The target is an acyl carrier protein from Micromonosporaceae.

Target sequence: MSGQADRRAGTDIMARIHAVFDQRRPVGLDTNFFEAGLSSATLAEILTDLGQLGLTCTLIDLYRYPTVRQLTAATRPDSTPATSSPLPWLASG

Starting antibody Fv, with heavy (HC) and light (LC) chains each numbered sequentially: VH: QVQLVQSGAEVKKPGSSVKVSCKASGYTFTDYYMNWVRQAPGQGLEWIGQIDPEDGETNYNAKFQGRVTITVDKSTTTAYMELSSLRSEDTAVYFCAGTLTNSVYYILRYWGQGTTVTVSS VL: DIQMTQSPSSLSASVGDRVTITCKASQDISIYLAWYQQKPGKAPKFLIYYADILKWGVPDRFSGSGSGTDFTLTISSLQPEDFATYFCQQGYDDPLTFGQGTKLEIK

Here is the predicted structure of the unmutated complex.
């Protein structure tokens, strides 16, 4: 049984982004933000904290990349978005 | 409110076994690995192992491999740790502790109250 | 196994003091370090993860720093409730390992 080592964050920036969400509600790297019970007020605070890490993202970006792993990949300098599908405004309150 | 409630104190003789229980409530049981950690008197903390309650997969500290068995009962949201061939150096407080599955960091987020196991002749 | 060595093993301090506790890892563990507080007869409470990220609700007089092998927990102005034992823990590799603890006592 050695699966714990494979669960590490892939990069330092991924760990920092993860902590921004996880401090408010425990989430994994592949947890959908809008299914985790984060309110819109909490998401606004999260966007501010992500800005302090140097991420210039909006609420729409969170809908488009709704997991830590997806959001991290999208913020890398050579990343391109994988989807443009619309998402609901609020998943939960 | 998340709670991990452990079974009561045990006094055991060398060579016997002990089985400690940890009843979880206030969260989705299968979202968290259940870990076991012990603390000998006047000493630090020692990780024993963990179980994924979804499929029952275990990961043990090599120090305890062969003497420890960690199990879960999903219907009662209860985890168990059994330690066999007890010796006096196994005297410790035994804690259960939860770590979020699908996470890459090893934080012991929720802790049980501890179960004192005393091994003496 | 990754060994975690804390110093000091104990210290005495007064309310209002600034204290610093260090933790050394026997190998590079990047930022995968957590800090816990434990009061007598109680389970540990986690305080800090990723070396410097406070758990929600932890007072900001607590801070963490470091990466690689050298880590520090600082309490900027001790309060009566801060007298406890503090443990670091690496989450980099199996088995999870802890420092031996630092007991912080009232002078």
């Amino acid at each position: 049984m050695s699966g714990q080592a494979d669960r590490r964050a892939g990069t330092d920036i991924m760990a920092r982004i993860h902590a921004v969400f996880d401090q408010r509600r425990p989430v994994g790297l592949d947890t959908n933000f809008f299914e985790a019970g984060l309110s819109s007020a909490t998401l606004a605070e999260i966007l501010t904290d992500l800005g302090q890490l140097g991420l210039t993202c909006t609420l729409i970006d969170l809908y488009r990349y709704p997991t830590v792993r997806q959001l991290t990949a999208a913020t890398r300098p050579d990343s391109t978005p994988a989807t443009s599908s619309p998402l609901p405004w609020l998943a939960s309150g | 409110q998340v709670q991990l409630v452990q079974s009561g104190a045990e006094v055991k003789k060398p060579g016997s076994s002990v089985k400690v229980s940890c009843k979880a409530s206030g969260y989705t049981f299968t979202d968290y690995y259940m870990n076991w950690v012990r603390q000998a008197p006047g000493q630090g903390l020692e990780w024993i192992g963990q179980i994924d309650p979804e499929d029952g997969e275990t990961n043990y500290n090599a120090k305890f491999q062969g003497r420890v068995t960690i199990t879960v009962d999903k219907s009662t949201t209860t985890a168990y740790m059994e330690l066999s061939s007890l010796r006096s150096e196994d005297t410790a407080v035994y804690f259960c502790a939860g770590t979020l599955t699908n996470s890459v960091y090893y934080i012991l987020r929720y802790w049980g109250q501890g179960t004192t196991v005393t091994v003496s002749s | 196994d990754i060994q975690m060595t804390q110093s000091p093993s104990s210290l005495s301090a007064s309310v209002g003091d600034r204290v610093t506790i260090t933790c050394k890892a026997s190998q590079d563990i990047s930022i995968y370090l957590a800090w816990y507080q434990q009061k007598p007869g109680k389970a540990p409470k986690f305080l800090i993860y990723y070396a410097d990220i406070l758990k929600w609700g932890v007072p900001d007089r607590f801070s963490g720093s470091g990466s690689g092998t050298d880590f520090t927990l600082t309490i900027s102005s001790l309060q009566p409730e801060d007298f406890a034992t503090y443990f670091c823990q690496q989450g980099y590799d199996d088995p999870l390992t802890f420092g031996q603890g630092t007991k912080l006592e009232i002078k």

All structures and binding effects here were computed, and none was tested experimentally.

## Candidate 1: HC Y106

With HC Y106->S, the complex was predicted to form about as readily as with the starting design. The CDR-H3 tyrosine had packed against target R7, whereas the small serine found no steady partner. The pose shifted and HC V104 lost some contacts, so the ring appeared dispensable despite these changes. The starting design stayed.

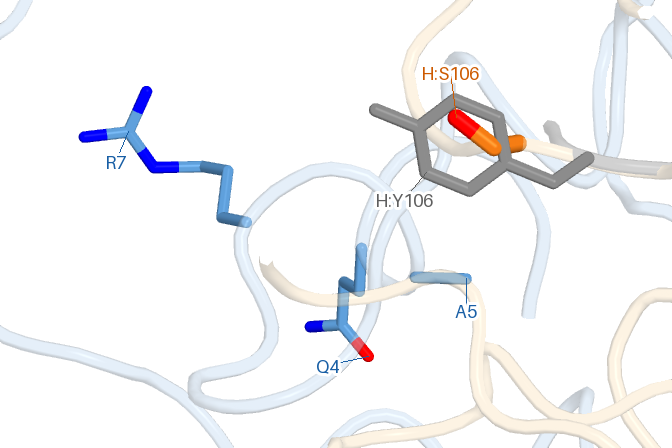
HC Y106->S near target Q4, A5 and R7, with the old side chain gray, the new one orange and target residues blue. The close-ups each come from a single predicted structure, whose polar contacts are dashed; a bond that most other predictions lack is treated as absent in the text.

## Candidate 2: LC D52

Once LC D52->E was introduced, the modeled interaction stayed about as strong. Both acids formed a salt bridge from CDR-L2 to target R16, suggesting that the flexible arginine could accommodate either length. The edit was not kept.

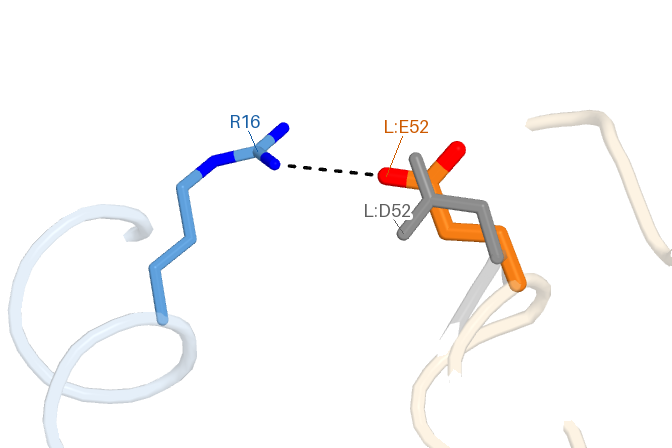
LC D52->E beside target R16.

## Candidate 3: LC I53 and D94

The LC I53->F/D94->R form was predicted to perform on a par with the starting design. In CDR-L2, phenylalanine kept isoleucine's contact with target A19 but traded Q23 for R16. In CDR-L3, arginine touched target G3 instead of Q4. The pose moved, exchanging contacts without a clear gain, and neither edit was kept.

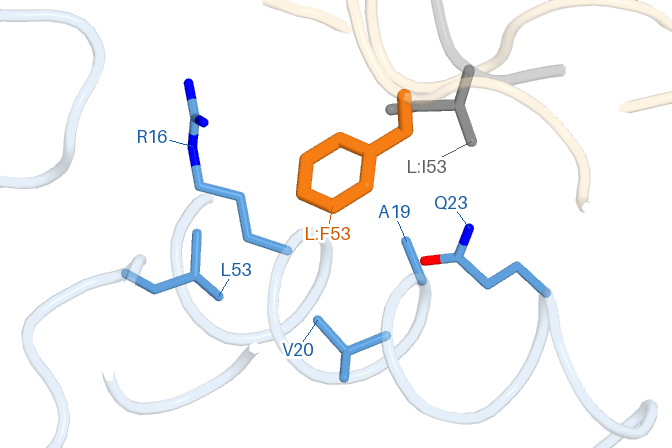
LC I53->F among target R16, A19, V20 and Q23.

## Candidate 4: HC Y33

HC Y33->F gave a predicted binder roughly equal to the starting design. Without its hydroxyl, this CDR-H1 ring no longer rested steadily on target R7, and the pose shifted. That contact also seemed expendable, and the edit was set aside.

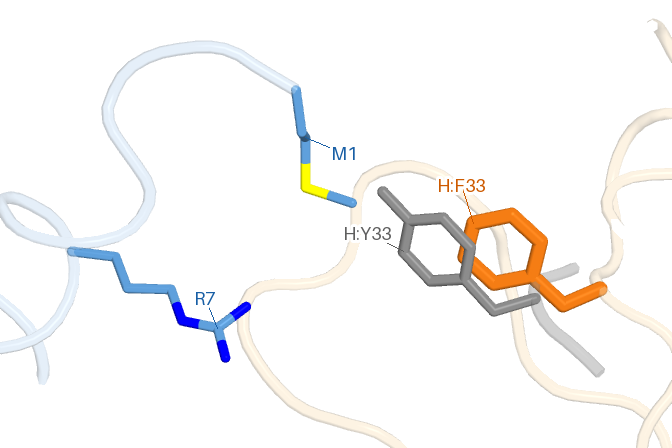
HC Y33->F near target M1 and R7.

## Candidate 5: HC L100 and LC I31

Following HC L100->N/LC I31->W, the target was expected to be bound about as well as before. The CDR-H3 leucine had packed on target P26 and V27, while polar asparagine only grazed V27 and G28. In CDR-L1, the large tryptophan turned a glancing contact with target D12 into packing. Gains and losses may have balanced in the shifted pose, and neither edit was kept.

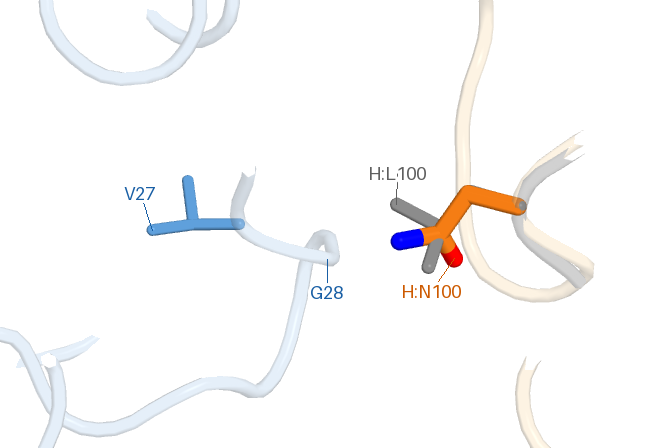
HC L100->N near target V27 and G28, with the old binder laid onto the new pose.

## Candidate 6: HC V104 and LC Y49

With HC V104->R/LC Y49->S, the complex was predicted to form less readily, and both edits were dropped. The CDR-H3 valine had nestled against target R7, R8, A9 and L29, while the framework tyrosine had hydrogen-bonded to target D22 and the Q23 backbone. No reliable pose emerged. Arginine might have been repelled by the target's arginines, or serine might have been too short to replace tyrosine.

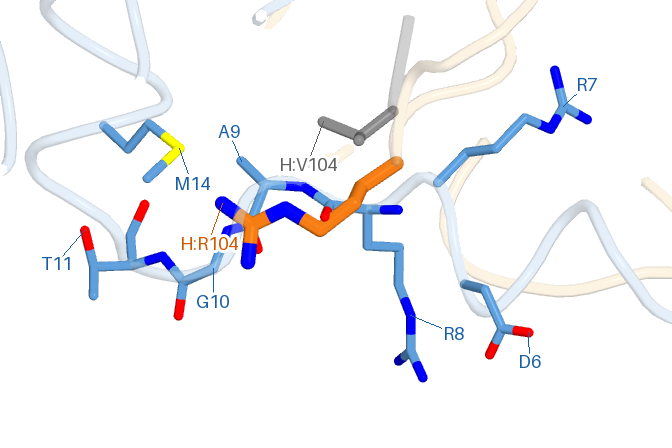
HC V104->R laid onto the earlier pose, near target R7, R8, A9 and M14.

## Candidate 7: HC N102 and V104

Once HC N102->D/V104->L was introduced, the modeled interaction strengthened, making this the best design so far. Aspartate kept asparagine's backbone pairing with target L29, and added hydrogen bonds to the L29 and D30 backbone and a salt bridge to R69, despite the nearby negative charge of D30. As the pose shifted, leucine left the target's R7 to A9 stretch for the nonpolar M14 and A15, still touching L29. Either edit could have driven the gain.

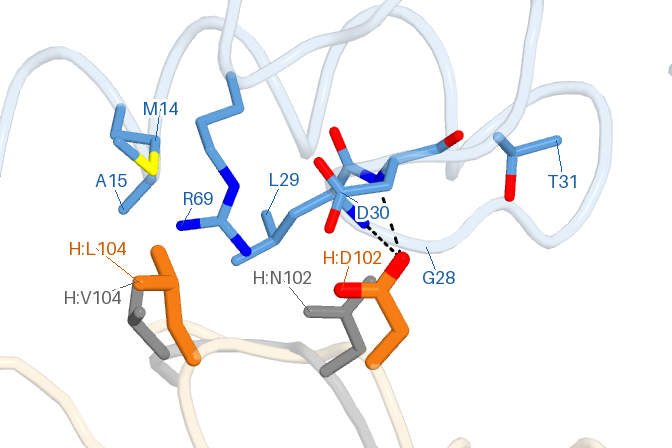
HC N102->D/V104->L among target M14, A15, G28, L29, D30 and R69.

## Candidate 8: LC I53

The LC I53->T form was predicted to match the best design so far. Threonine, branched like isoleucine but smaller and more polar, packed on the same target residues, A19 and Q23. The site apparently did not need a fully hydrophobic side chain, but the edit was not adopted here.

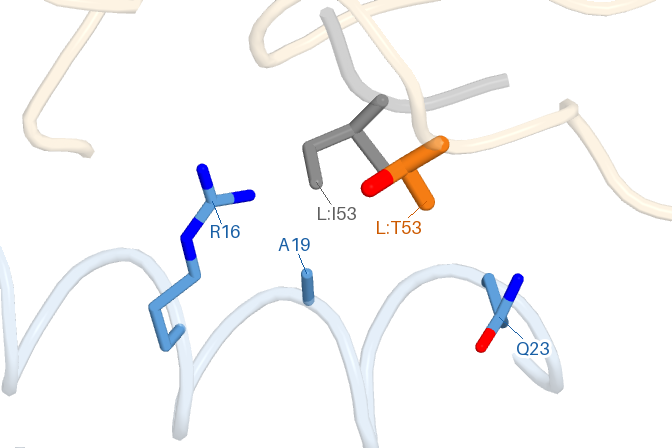
LC I53->T beside target R16, A19 and Q23.

## Candidate 9: LC I31

LC I31->L gave a poorer predicted binder than the best design so far and was dropped. Isoleucine had only brushed target D12 and A15, and the leucine version had no dependable pose. The contacts did not explain this, especially as tryptophan had been tolerated in candidate 5.

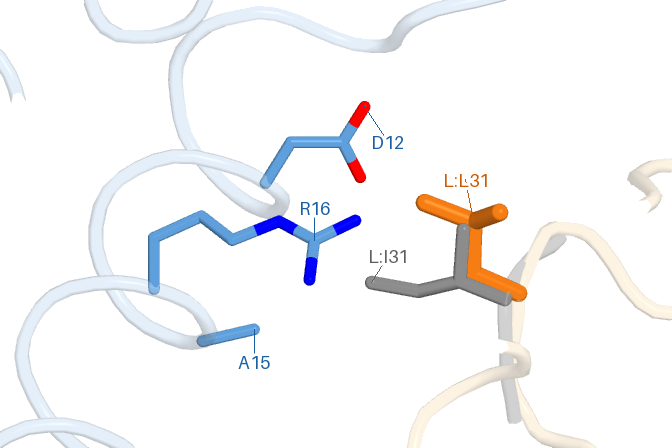
LC I31->L laid onto the earlier pose, near target D12, A15 and R16.

## Candidate 10: HC I107

Following HC I107->F, the target was expected to be bound better, and this became the best design so far. Neither residue touched the target steadily, though LC S30 gained a hydrogen bond to target D12. The effect was presumably indirect, perhaps through the larger ring supporting CDR-H3.

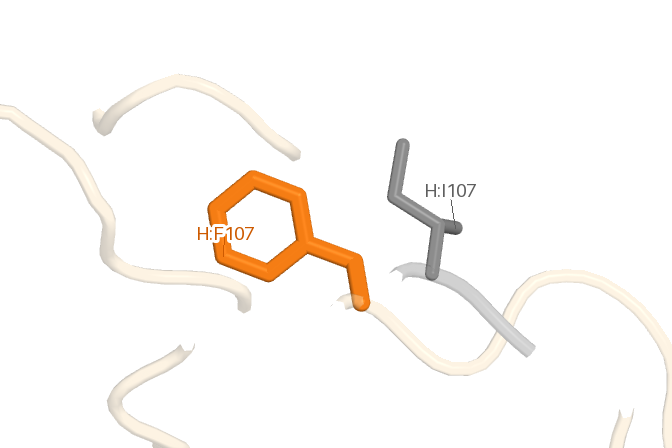
HC I107->F, with no target residue close enough to draw.

## Candidate 11: HC L100

With HC L100->G, the complex was predicted to form less readily, so leucine stayed. It had packed on target G28, whereas glycine made no lasting contact. The pose shifted, and HC D102 lost hydrogen bonds to the target's L29 and D30 backbone. Since asparagine had been tolerated earlier, glycine's flexibility may have mattered more than the lost hydrophobicity.

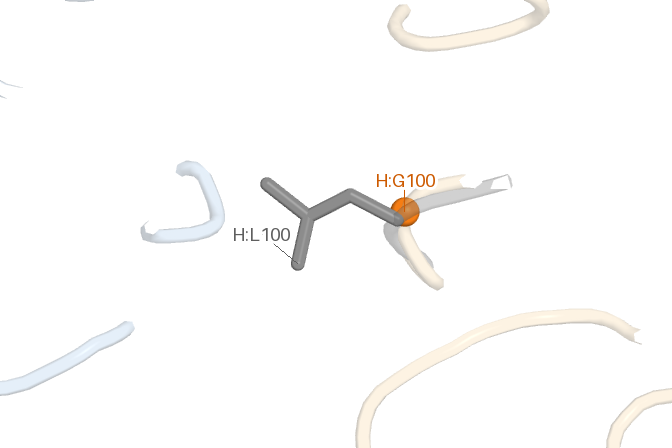
HC L100->G, with the old binder laid onto the new pose and no target residue close enough to draw.

## Candidate 12: HC L104 and Y105

Once HC L104->P/Y105->T was introduced, the modeled interaction remained about as strong. Proline gave up leucine's packing on target M14 and A15, but kept L29 and made a backbone hydrogen bond to R8. Threonine lost tyrosine's contact with target H18. The loop seemed to tolerate smaller residues here, but neither edit was kept.

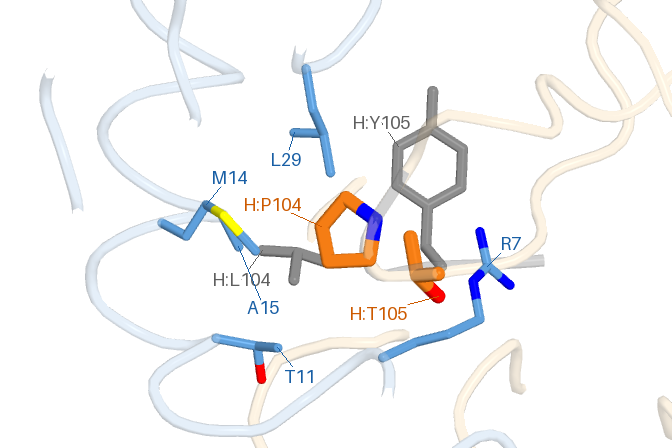
HC L104->P/Y105->T near target R7, M14, A15 and L29, with the old binder laid onto the new pose.

## Candidate 13: HC Y105 and LC I53

The HC Y105->G/LC I53->T form was predicted to outperform the best design so far and replaced it. Glycine gave up packing on target H18 and only skimmed R7, while threonine preserved the contacts with A19 and Q23. LC Y32 and Y92 gained contacts with target R7, and LC Y50 with R16. Removing the ring may have let the light chain settle in. Threonine's earlier neutral result pointed toward glycine, although glycine was never tried alone.

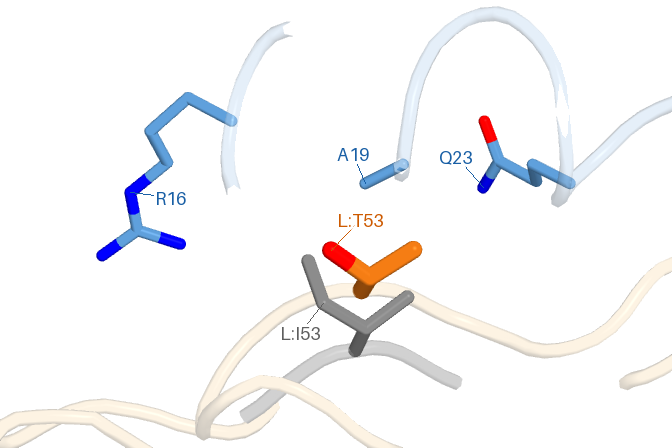
LC I53->T next to target R16, A19 and Q23.

## Candidate 14: LC Y32

LC Y32->L gave a predicted binder level with the best design so far and was not kept. Leucine lost the CDR-L1 tyrosine's packing on target R7, and HC L104 also lost hold of R7. New polar contacts from LC D28 and S67 to target R8 may have compensated.

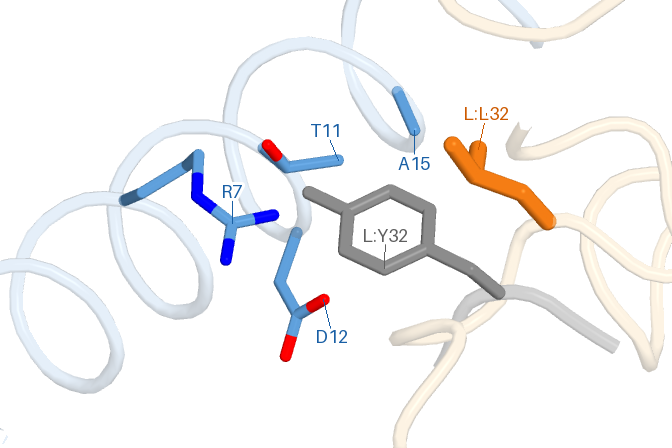
LC Y32->L near target R7, T11, D12 and A15.

## Candidate 15: HC L104

Following HC L104->V, the target was expected to be bound better, making the restored valine part of the best design so far. It kept the backbone hydrogen bond to target R7 and the packing on A15, but exchanged packing on R7, M14 and L29 for T11. The more compact side chain perhaps fitted the remodeled loop better.

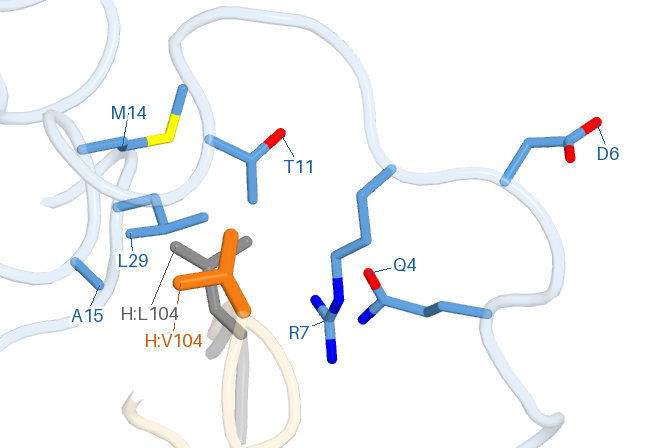
HC L104->V among target R7, T11, M14, A15 and L29.

## Candidate 16: HC D102

With HC D102->H, the complex was predicted to form less readily, so aspartate stayed. Histidine made only faint contact with target L29 and D30, losing the hydrogen bonds to their backbone and the salt bridge to R69. A small carboxylate probably suited this loop better than a bulkier, mostly neutral ring.

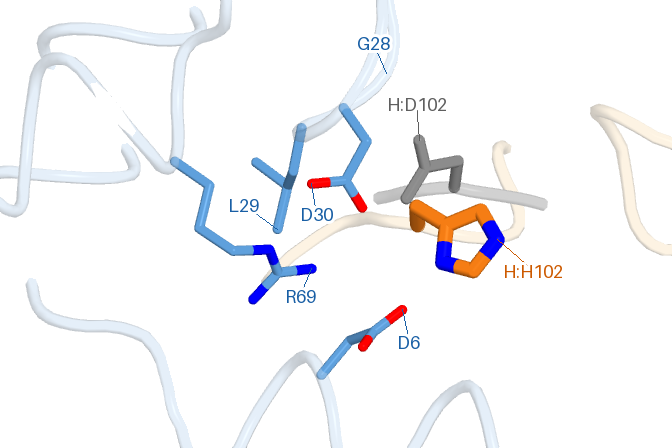
HC D102->H near target G28, L29, D30 and R69.

## Candidate 17: LC Y32 and G91

Once LC Y32->F/G91->N was introduced, the modeled interaction weakened sharply, and both edits were dropped. By now the tyrosine packed on target T11 and hydrogen-bonded to D12. Phenylalanine, lacking the hydroxyl, hardly reached either. In CDR-L3, asparagine made a backbone hydrogen bond to target R7, which glycine had only brushed, and the pose shifted. Crowding from asparagine or the missing hydroxyl could have been responsible, although leucine had been tolerated at LC 32 when its contacts differed.

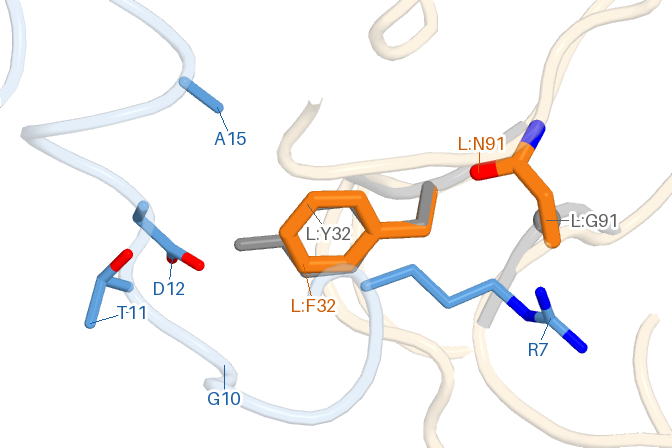
LC Y32->F/G91->N near target R7, T11, D12 and A15, with the old binder laid onto the new pose.

## What this target wants

Candidate 15 was the best overall, carrying HC N102->D/Y105->G/I107->F and LC I53->T. It was predicted to bind far better than the starting design, with a confidently modeled interface.

Final sequence: VH: QVQLVQSGAEVKKPGSSVKVSCKASGYTFTDYYMNWVRQAPGQGLEWIGQIDPEDGETNYNAKFQGRVTITVDKSTTTAYMELSSLRSEDTAVYFCAGTLTDSVGYFLRYWGQGTTVTVSS VL: DIQMTQSPSSLSASVGDRVTITCKASQDISIYLAWYQQKPGKAPKFLIYYADTLKWGVPDRFSGSGSGTDFTLTISSLQPEDFATYFCQQGYDDPLTFGQGTKLEIK

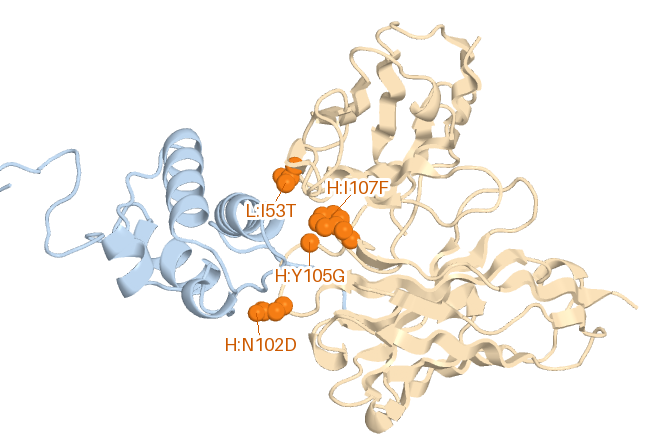
The final complex, with the target pale blue, the binder pale orange and side chains that differ from the start as orange spheres.

In CDR-H3, the predictions favored a small acid at HC 102 to meet the target's L29 and D30 backbone and R69, and a compact hydrophobe at HC 104 against target T11 and A15. They also favored phenylalanine at HC 107 and, less certainly, glycine at HC 105. HC R109, never edited, supplied a positive charge for target D22.

On the light chain, the favored design used tyrosines for both packing and hydrogen bonding: LC Y32 at target T11 and D12, LC Y49 at D22 and Q23, LC Y50 at A15, H18 and A19, and LC Y92 at R7. LC S30 and the LC L54 backbone added hydrogen bonds to target D12 and Q23, respectively. LC 52 and 53 were more forgiving.

The predictions argued against glycine at HC 100, histidine at HC 102 and leucine at LC 31. HC V104->R/LC Y49->S and LC Y32->F/G91->N were also disfavored, though only tried as pairs.